Client: The target is a Bacillota phosphotransferase system EIIB component type 2/3 domain-containing protein: MAEGKLILCVCGGGINTSLNAKNKINEYLSEQGIHDVEVIHAMIGDINPYRGRPNMVVVWMTQIDPTFDAPGVQGMSFVIGSKKAKAQLCEQIVQKLNEVCGG

The starting nanobody, numbered sequentially, is: QVQLVESGGGMVQPGGSLRLSCAASGFTVGNSDMSWVRRAPGKGPEWVSYILARSGFTIYADSVKGRFTISRDNAKNTLYLQMNSLKPEDTALYYCARFEDSRRALRIYWGQGTQVTVSS

Structure prediction before any mutation:
Amino acid sequence: MAEGKLILCVCGGGINTSLNAKNKINEYLSEQGIHDVEVIHAMIGDINPYRGRPNMVVVWMTQIDPTFDAPGVQGMSFVIGSKKAKAQLCEQIVQKLNEVCGG
Amino acid sequence: QVQLVESGGGMVQPGGSLRLSCAASGFTVGNSDMSWVRRAPGKGPEWVSYILARSGFTIYADSVKGRFTISRDNAKNTLYLQMNSLKPEDTALYYCARFEDSRRALRIYWGQGTQVTVSS
Repeated sequence: MAEGKLILCVCGGGINTSLNAKNKINEYLSEQGIHDVEVIHAMIGDINPYRGRPNMVVVWMTQIDPTFDAPGVQGMSFVIGSKKAKAQLCEQIVQKLNEVCGG
Repeated sequence: QVQLVESGGGMVQPGGSLRLSCAASGFTVGNSDMSWVRRAPGKGPEWVSYILARSGFTIYADSVKGRFTISRDNAKNTLYLQMNSLKPEDTALYYCARFEDSRRALRIYWGQGTQVTVSS
């Protein structure tokens, strides 16, 4: 049973770092013509329903949780980073997503 | 009135160490997410390190992991960055930043920065 491709942006305390990451990732995906990926944001306390979900990459705006069953990246460059650093992070996220989805 | 004042920068040879300080006023350092950010000549801002409010979890950019340590002293209301094994590519203006995250907006307060120059 196949679930769609997902990028989950997670924050620890406030809500706007993960929302900022979500918005920047969506801008990149639109620019690249990628339309089959869902991007969402959530607080760390709300992510348990996503545990074990296939076809997902997590963008951590807090400390990476190594026990969470999905590939992840540290996403703080979306808040404090150059345009180049943000683009490179988006490329890394899409690459990891393609890897986990068998592409 | 939130104020952040960085100090401790200077010139150092490759392999050397420096400790940066950020004296804070107008808020309690331990109650805010705090960060060190650097801007190298001709480059945009680069996130270096982050420390979470209250819990004190620390997060580092890959380029500095293992060499830099962020910490805070709530009694002195001061944020620190210990920089070891410095490299020429660490040359930059280093800023202390405070994150204020509300329901409506993320606000970032910046200091004036302190210059770190790593050269032989």

Consultant: Every structure and binding outcome here is a computational prediction, not a measurement.

Client: The binder's Ile59, in CDR2, rests on target Thr62 and Gln74, while its Leu106, in CDR3, grazes target Asn16, Thr17 and Val79. Does Ile59Leu+Leu106Gly favour or disfavour binding?

Consultant: It disfavours predicted binding, so the starting design remains the template, meaning the best so far. No reliable pose emerges to show which edit is responsible.

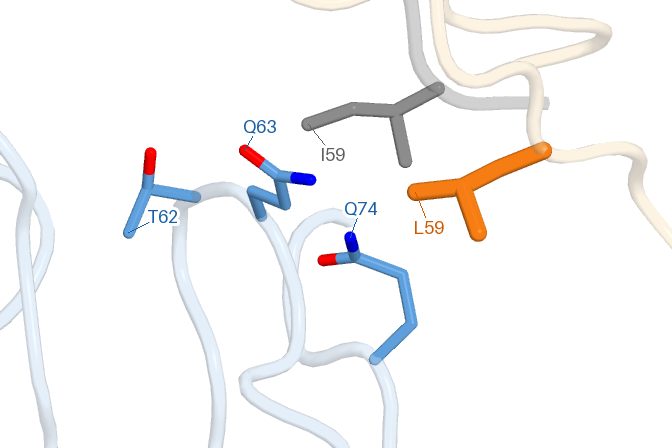
Ile59Leu is shown with the old side chain gray, the new one orange, and target Thr62, Gln63 and Gln74 blue. Throughout, dashed lines are the polar contacts of just the one model drawn; only those that persist from model to model count as bonds in the text.

Client: Leu52, in CDR2, only brushes target Thr62. Is binding impaired by Leu52Phe?

Consultant: Not at all; it's predicted to be enhanced, and this becomes the template. Phe52 settles against Thr62, probably because its broad ring fills space that leucine leaves open.

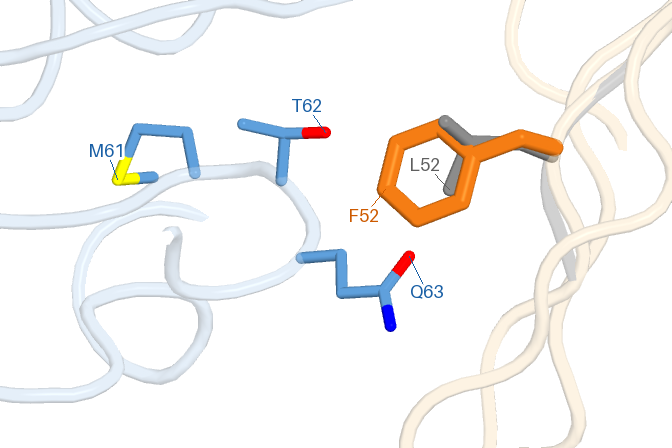
Leu52Phe is shown beside target Met61, Thr62 and Gln63.

Client: In CDR3, the Ala105 backbone hydrogen-bonds to target Asn16. Would Ala105Gly make binding worse or better?

Consultant: Better, as modelled, so Gly105 joins the template. It loses that bond and only skims Asn16, so the contacts don't explain the gain. Glycine's flexibility may relax the loop.

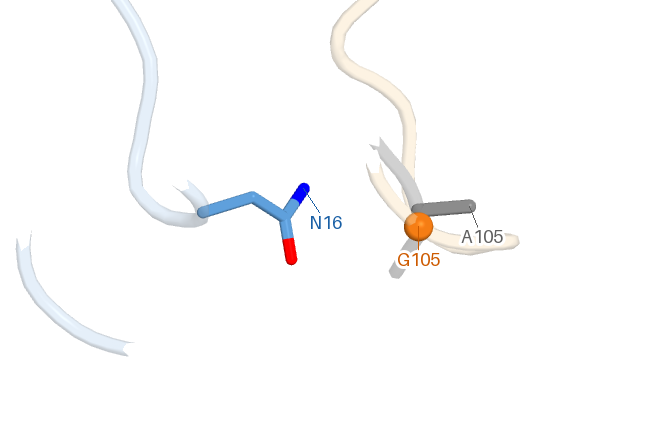
Ala105Gly is shown with target Asn16.

Client: Leu106 lightly contacts target Asn16, Thr17 and Val79. Does Leu106Lys favour binding?

Consultant: It strongly disfavours predicted binding, and the template stands. Lysine keeps those light contacts and just reaches target Asn20, but binder Asp101 stops nestling against Asn16. A positive charge may be poorly accommodated beside hydrophobic Val79 and unsettle the loop.

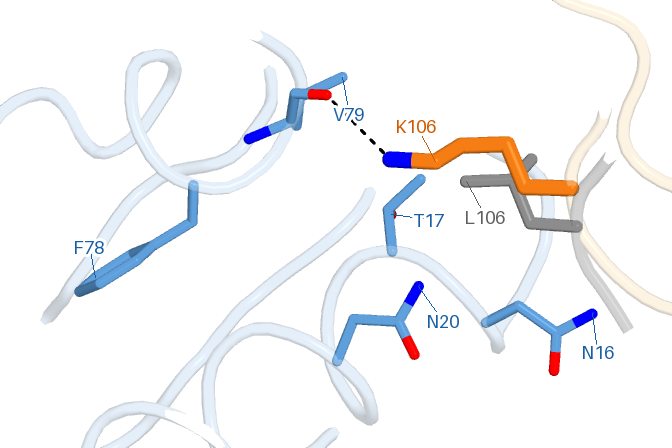
Leu106Lys appears among target Asn16, Thr17, Asn20 and Val79.

Client: Ser102, in CDR3, hydrogen-bonds through its backbone to target Asn16. Is binding impaired by Ser102Asn?

Consultant: No, it's predicted to be preserved, and the template keeps serine. Asparagine makes the same bond, as one might expect when the backbone supplies the contact.

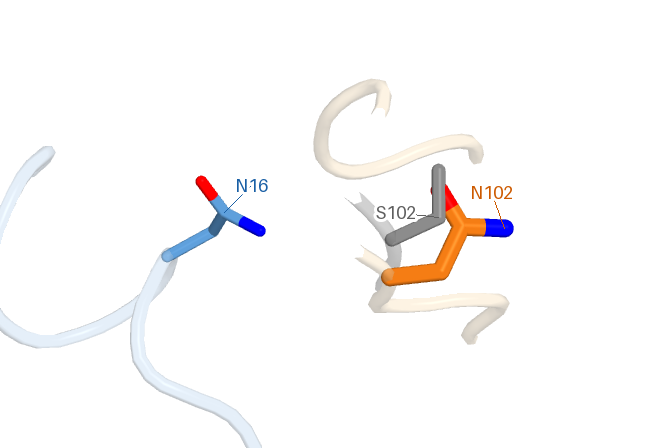
Ser102Asn is shown beside target Asn16.

Client: Given that same backbone bond to target Asn16, would Ser102Tyr make binding worse or better?

Consultant: Worse, by prediction, so serine stays. Tyrosine finds no lasting contact. Binder Leu106 leans onto Asn16, but binder Asp101 loses target Gly14 and its bond to the Asn16 backbone. Since asparagine fits, the likely trouble is a bulky ring displacing the loop.

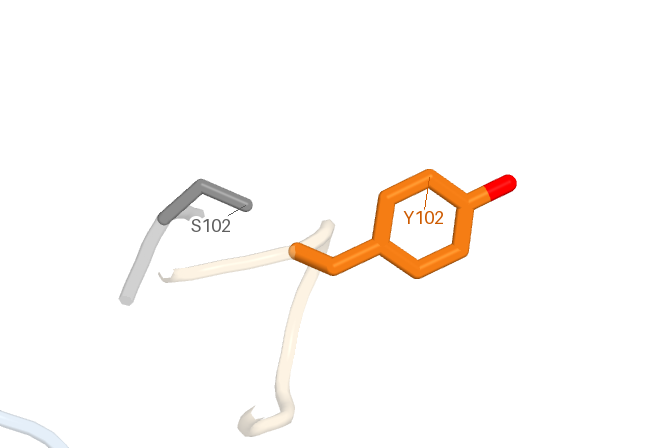
Ser102Tyr is shown with the old binder laid onto the new pose and no target residue close enough to draw.

Client: Phe57, in CDR2, lies against target Gln63. Does Phe57His favour or disfavour binding?

Consultant: It does neither in the predictions, leaving the template unchanged. Histidine only grazes Gln63, which suggests that phenylalanine's closer contact contributes little.

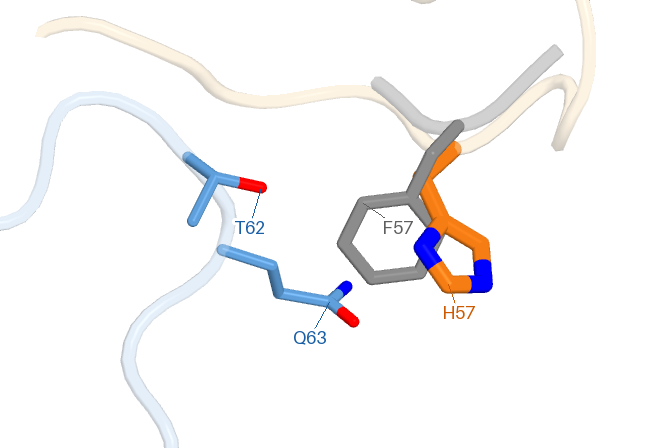
Phe57His appears with target Thr62 and Gln63.

Client: Ile59 now sits against target Thr62, Gln63 and Met76. Is binding impaired by Ile59Asn?

Consultant: Yes, predicted binding is impaired, and isoleucine stays. Asparagine trades those partners for target Gln74, and contacts shift as far away as CDR3. A branched hydrocarbon probably covers this partly nonpolar patch better than an amide does.

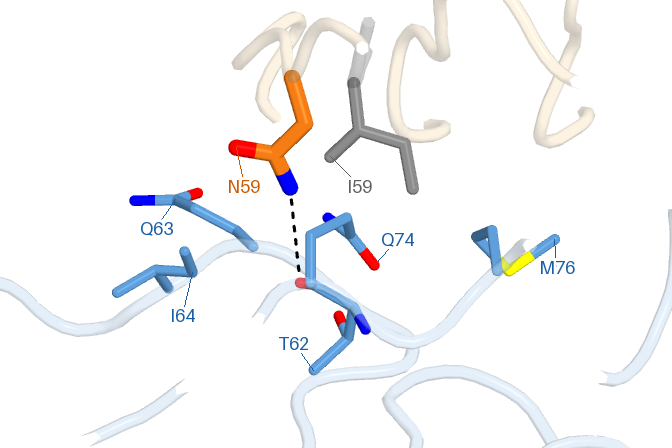
Ile59Asn is shown near target Thr62, Gln63, Gln74 and Met76.

Client: Phe52 covers target Gly12 and Thr62. Would Phe52Ser make binding worse or better?

Consultant: Worse, as computed, so the template holds. Serine has no stable partner, and binder Tyr50 loses target Met76. Binder Phe57 picks up Thr62, but that apparently cannot make up for a side chain too short to reach the surface.

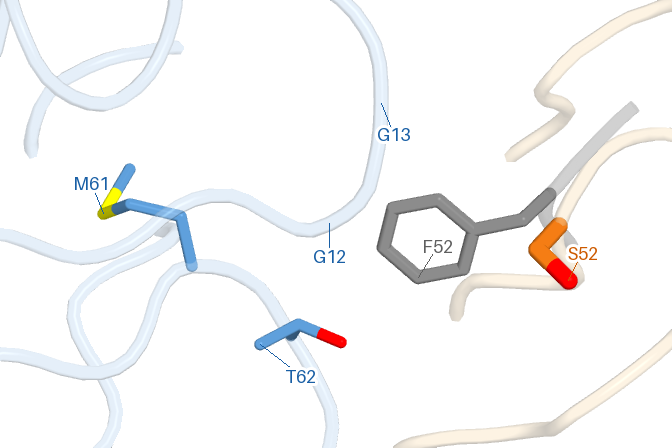
Phe52Ser appears beside target Gly12, Gly13, Met61 and Thr62.

Client: Asp101, in CDR3, fits against target Gly14 and Asn16, hydrogen-bonding to both the backbone and side chain of Asn16. Does Asp101Gly favour binding?

Consultant: It disfavours modelled binding and is dropped. Glycine merely brushes target Ile15, and binder Ser102 also loses its bond to Asn16. The carboxylate, a good hydrogen-bond acceptor, seems to anchor this stretch of loop.

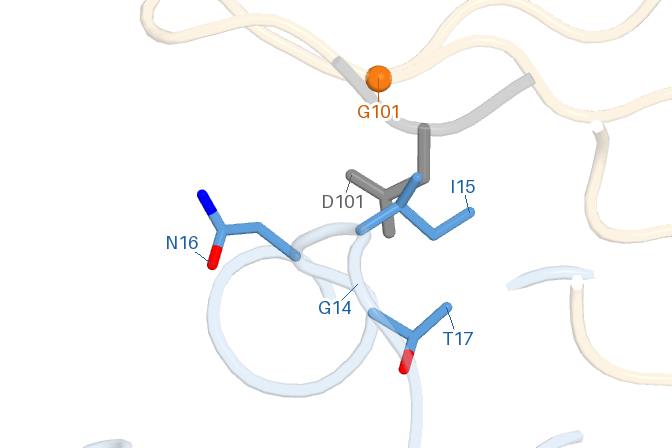
Asp101Gly is shown with target Gly14, Ile15, Asn16 and Thr17.

Client: Phe57 contacts target Gln63, and Phe99, in CDR3, contacts target Val79 and Ile80. Is binding impaired by Phe57Leu+Phe99Leu?

Consultant: Not at all; predicted binding is enhanced, and both edits enter the template. Leu57 keeps Gln63 and Leu99 keeps Ile80. Binder Leu106 takes over Val79, while framework Pro45 closes onto target Ser82. Smaller hydrophobic side chains may let the surfaces seat better, though this step cannot credit either edit alone.

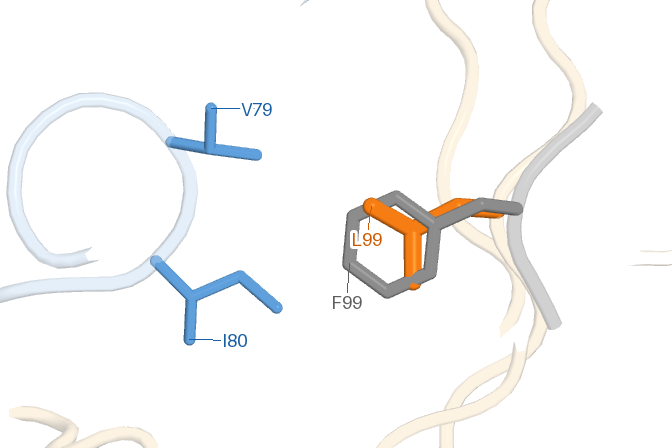
Phe99Leu is shown beside target Val79 and Ile80.

Client: Asp101 holds target Gly14 and Asn16, and Gly105 skims Asn16. Would Asp101Leu+Gly105Gln make binding worse or better?

Consultant: Worse, in the predictions, so neither is kept. Leu101 rests on target Ile15 without aspartate's hydrogen bonds, Gln105 has no consistent contact, and binder Ser102 loses its bond to Asn16. That echoes Asp101Gly, although glutamine may also contribute.

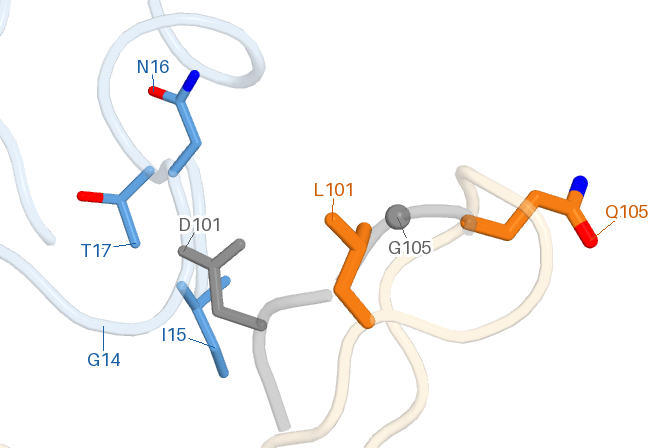
Asp101Leu+Gly105Gln appears with target Gly14, Ile15, Asn16 and Thr17.

Client: Phe52 presses on target Thr62, and Leu57 on target Gln63. Does Phe52His+Leu57Thr favour or disfavour binding?

Consultant: It strongly disfavours computed binding, and the template stays. His52 shifts to target Gly13 while Thr57 retains Gln63. Framework Trp47 loses both its packing and its hydrogen bond with target Ser77. Making CDR2 more polar may disturb how the whole binder sits, but the edits aren't separated here.

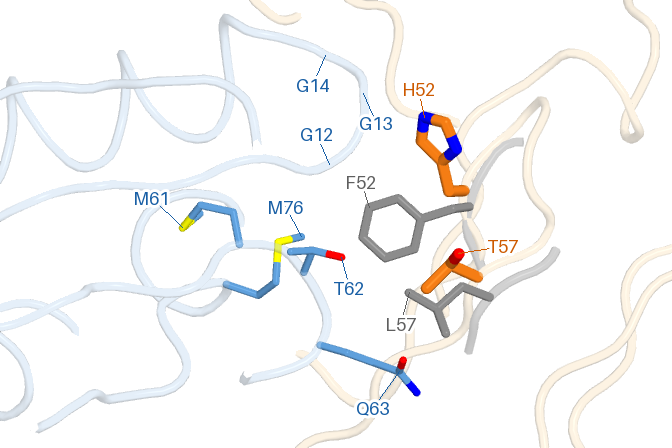
Phe52His+Leu57Thr is shown near target Gly13, Thr62 and Gln63.

Client: With Phe52 against target Thr62 in this template, is binding impaired by the reversal Phe52Leu?

Consultant: Yes, it's predicted to be impaired, so phenylalanine remains. Leucine again hardly reaches Thr62, and binder Leu99 loses target Ile80. New hydrogen bonds elsewhere, to target Gln63 and Ile15, apparently don't compensate. The ring's reach seems to matter in both backgrounds.

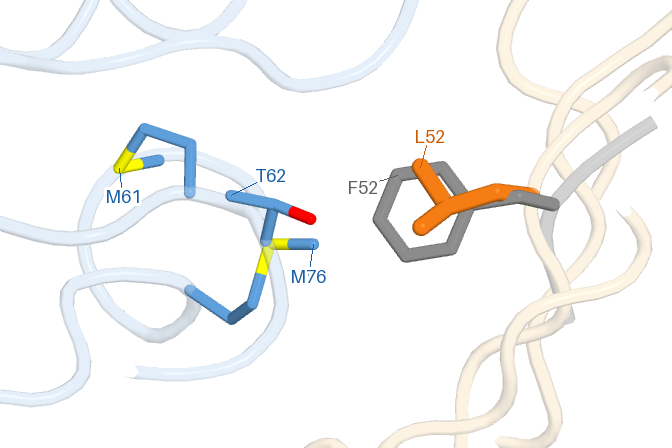
Phe52Leu appears beside target Met61, Thr62 and Met76.

Client: Leu57 touches target Gln63, and Ile59 spans target Thr62 and Gln63. Would Leu57Gln+Ile59Leu make binding worse or better?

Consultant: Worse, as modelled, and both are dropped. Gln57 hydrogen-bonds to Thr62 and Leu59 adds target Met76. However, binder Trp47 loses its bond to target Ser77, and binder Leu106 slips off target Val79. The local gains may come at the expense of the wider fit.

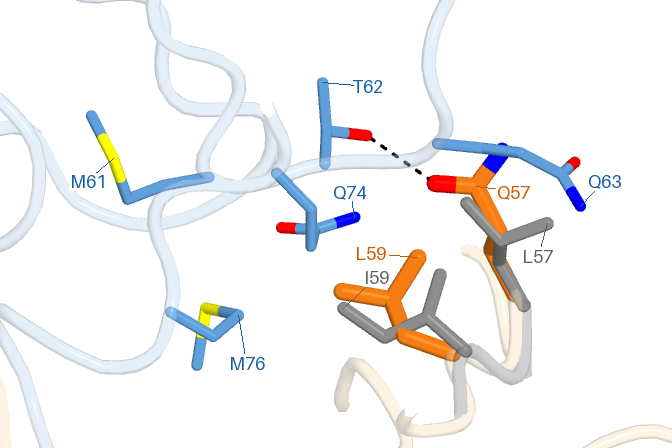
Leu57Gln+Ile59Leu is shown with target Thr62, Gln63 and Met76.

Client: Ser35, in CDR1, just reaches target Ile80, and Leu57 lies on target Gln63. Does Ser35Trp+Leu57Gln favour binding?

Consultant: It strongly disfavours predicted binding, so the template is unchanged. Trp35 presses on target Val79 and Ile80, and Gln57 adds a hydrogen bond to Gln63. Yet binder Trp47 loses Ile80, and binder Ile59 loses target Thr62. The new tryptophan plausibly crowds an occupied patch, though glutamine could share the blame.

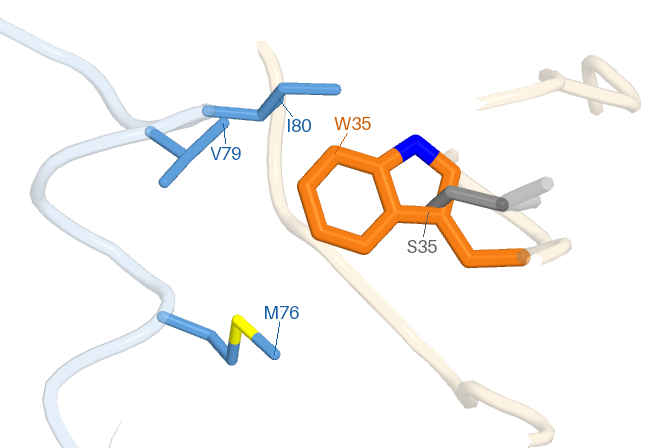
Ser35Trp appears beside target Met76, Val79 and Ile80.

Client: Tyr50, in CDR2, leans on target Met76, while Asp101 engages target Gly14 and Asn16. Is binding impaired by Tyr50Thr+Asp101Pro?

Consultant: Yes, impaired in the predictions, and neither is carried forward. Thr50 scarcely reaches Met76, Pro101 sits on target Ile15 without aspartate's hydrogen bonds, and binder Trp47 lets go of target Ser77. Losing the ring, the carboxylate or both could explain it.

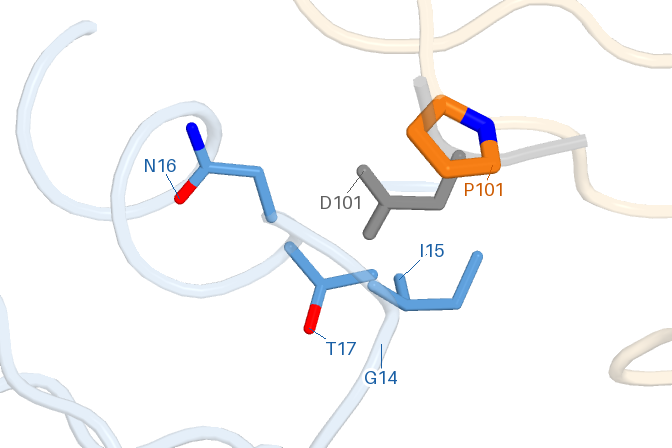
Asp101Pro is shown with target Gly14, Ile15, Asn16 and Thr17.

Client: Asn31, in CDR1, has no persistent contact with the target. Would Asn31Ser make binding worse or better?

Consultant: Neither better nor worse, as computed, so the template keeps asparagine. Serine finds no partner either, consistent with a position outside the interface.

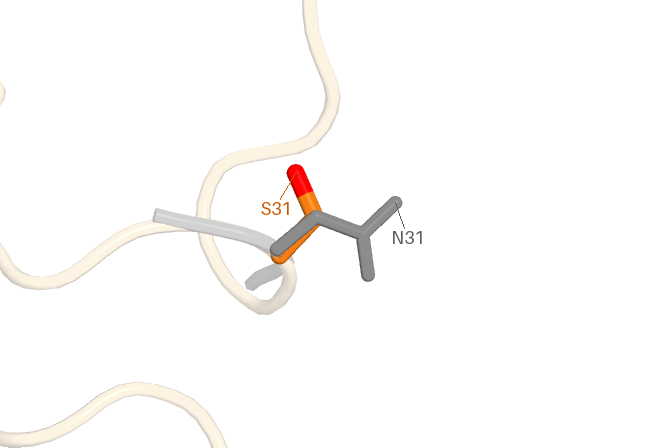
Asn31Ser is shown with no target residue near enough to draw.

Client: Which design is best overall?

Consultant: The template carrying Leu52Phe+Phe57Leu+Phe99Leu+Ala105Gly. Its predicted binding is far better than the starting design's, with moderate confidence in the modelled interface.

Its sequence is: QVQLVESGGGMVQPGGSLRLSCAASGFTVGNSDMSWVRRAPGKGPEWVSYIFARSGLTIYADSVKGRFTISRDNAKNTLYLQMNSLKPEDTALYYCARLEDSRRGLRIYWGQGTQVTVSS

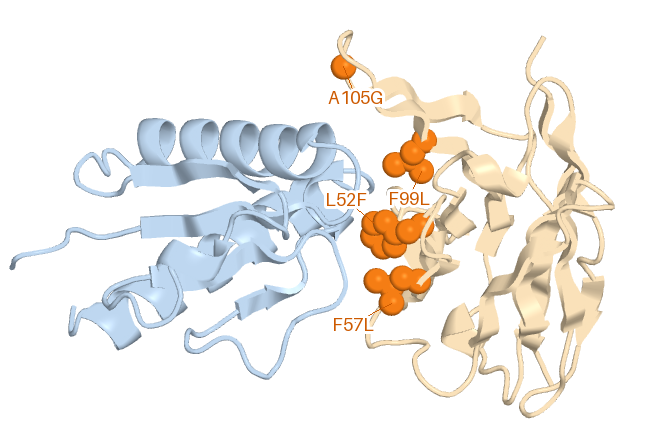
The final complex is shown with the target pale blue, the binder pale orange and the side chains that differ from the start as orange spheres.

Client: What does this target want from a binder?

Consultant: The predictions favour matching three neighbouring patches. At target Gly14 and Asn16, they favour hydrogen bonding to Asn16 from binder Asp101 and the backbone of position 102, where serine or asparagine fits. Glycine at 105 helps, perhaps through loop shape.

At target Thr62 and Gln63, they favour a hydrophobic CDR2, with phenylalanine at 52 and isoleucine at 59. Position 57 tolerates some change, and leucine there is supported only as a pair with Leu99.

Around target Met76, Val79 and Ile80, they favour nonpolar and aromatic cover from binder Val37, Trp47, Tyr50, Leu99 and Leu106. The framework adds hydrogen bonds from Trp47 to target Ser77 and from the Pro45 backbone to target Ser82.

They disfavour replacing the binder's Asp101, shrinking its Phe52, and placing asparagine at 59, tyrosine at 102 or lysine at 106. Extra bulk at 35 is also suspect. A new local contact is no guarantee of better predicted binding, especially when established contacts elsewhere come loose.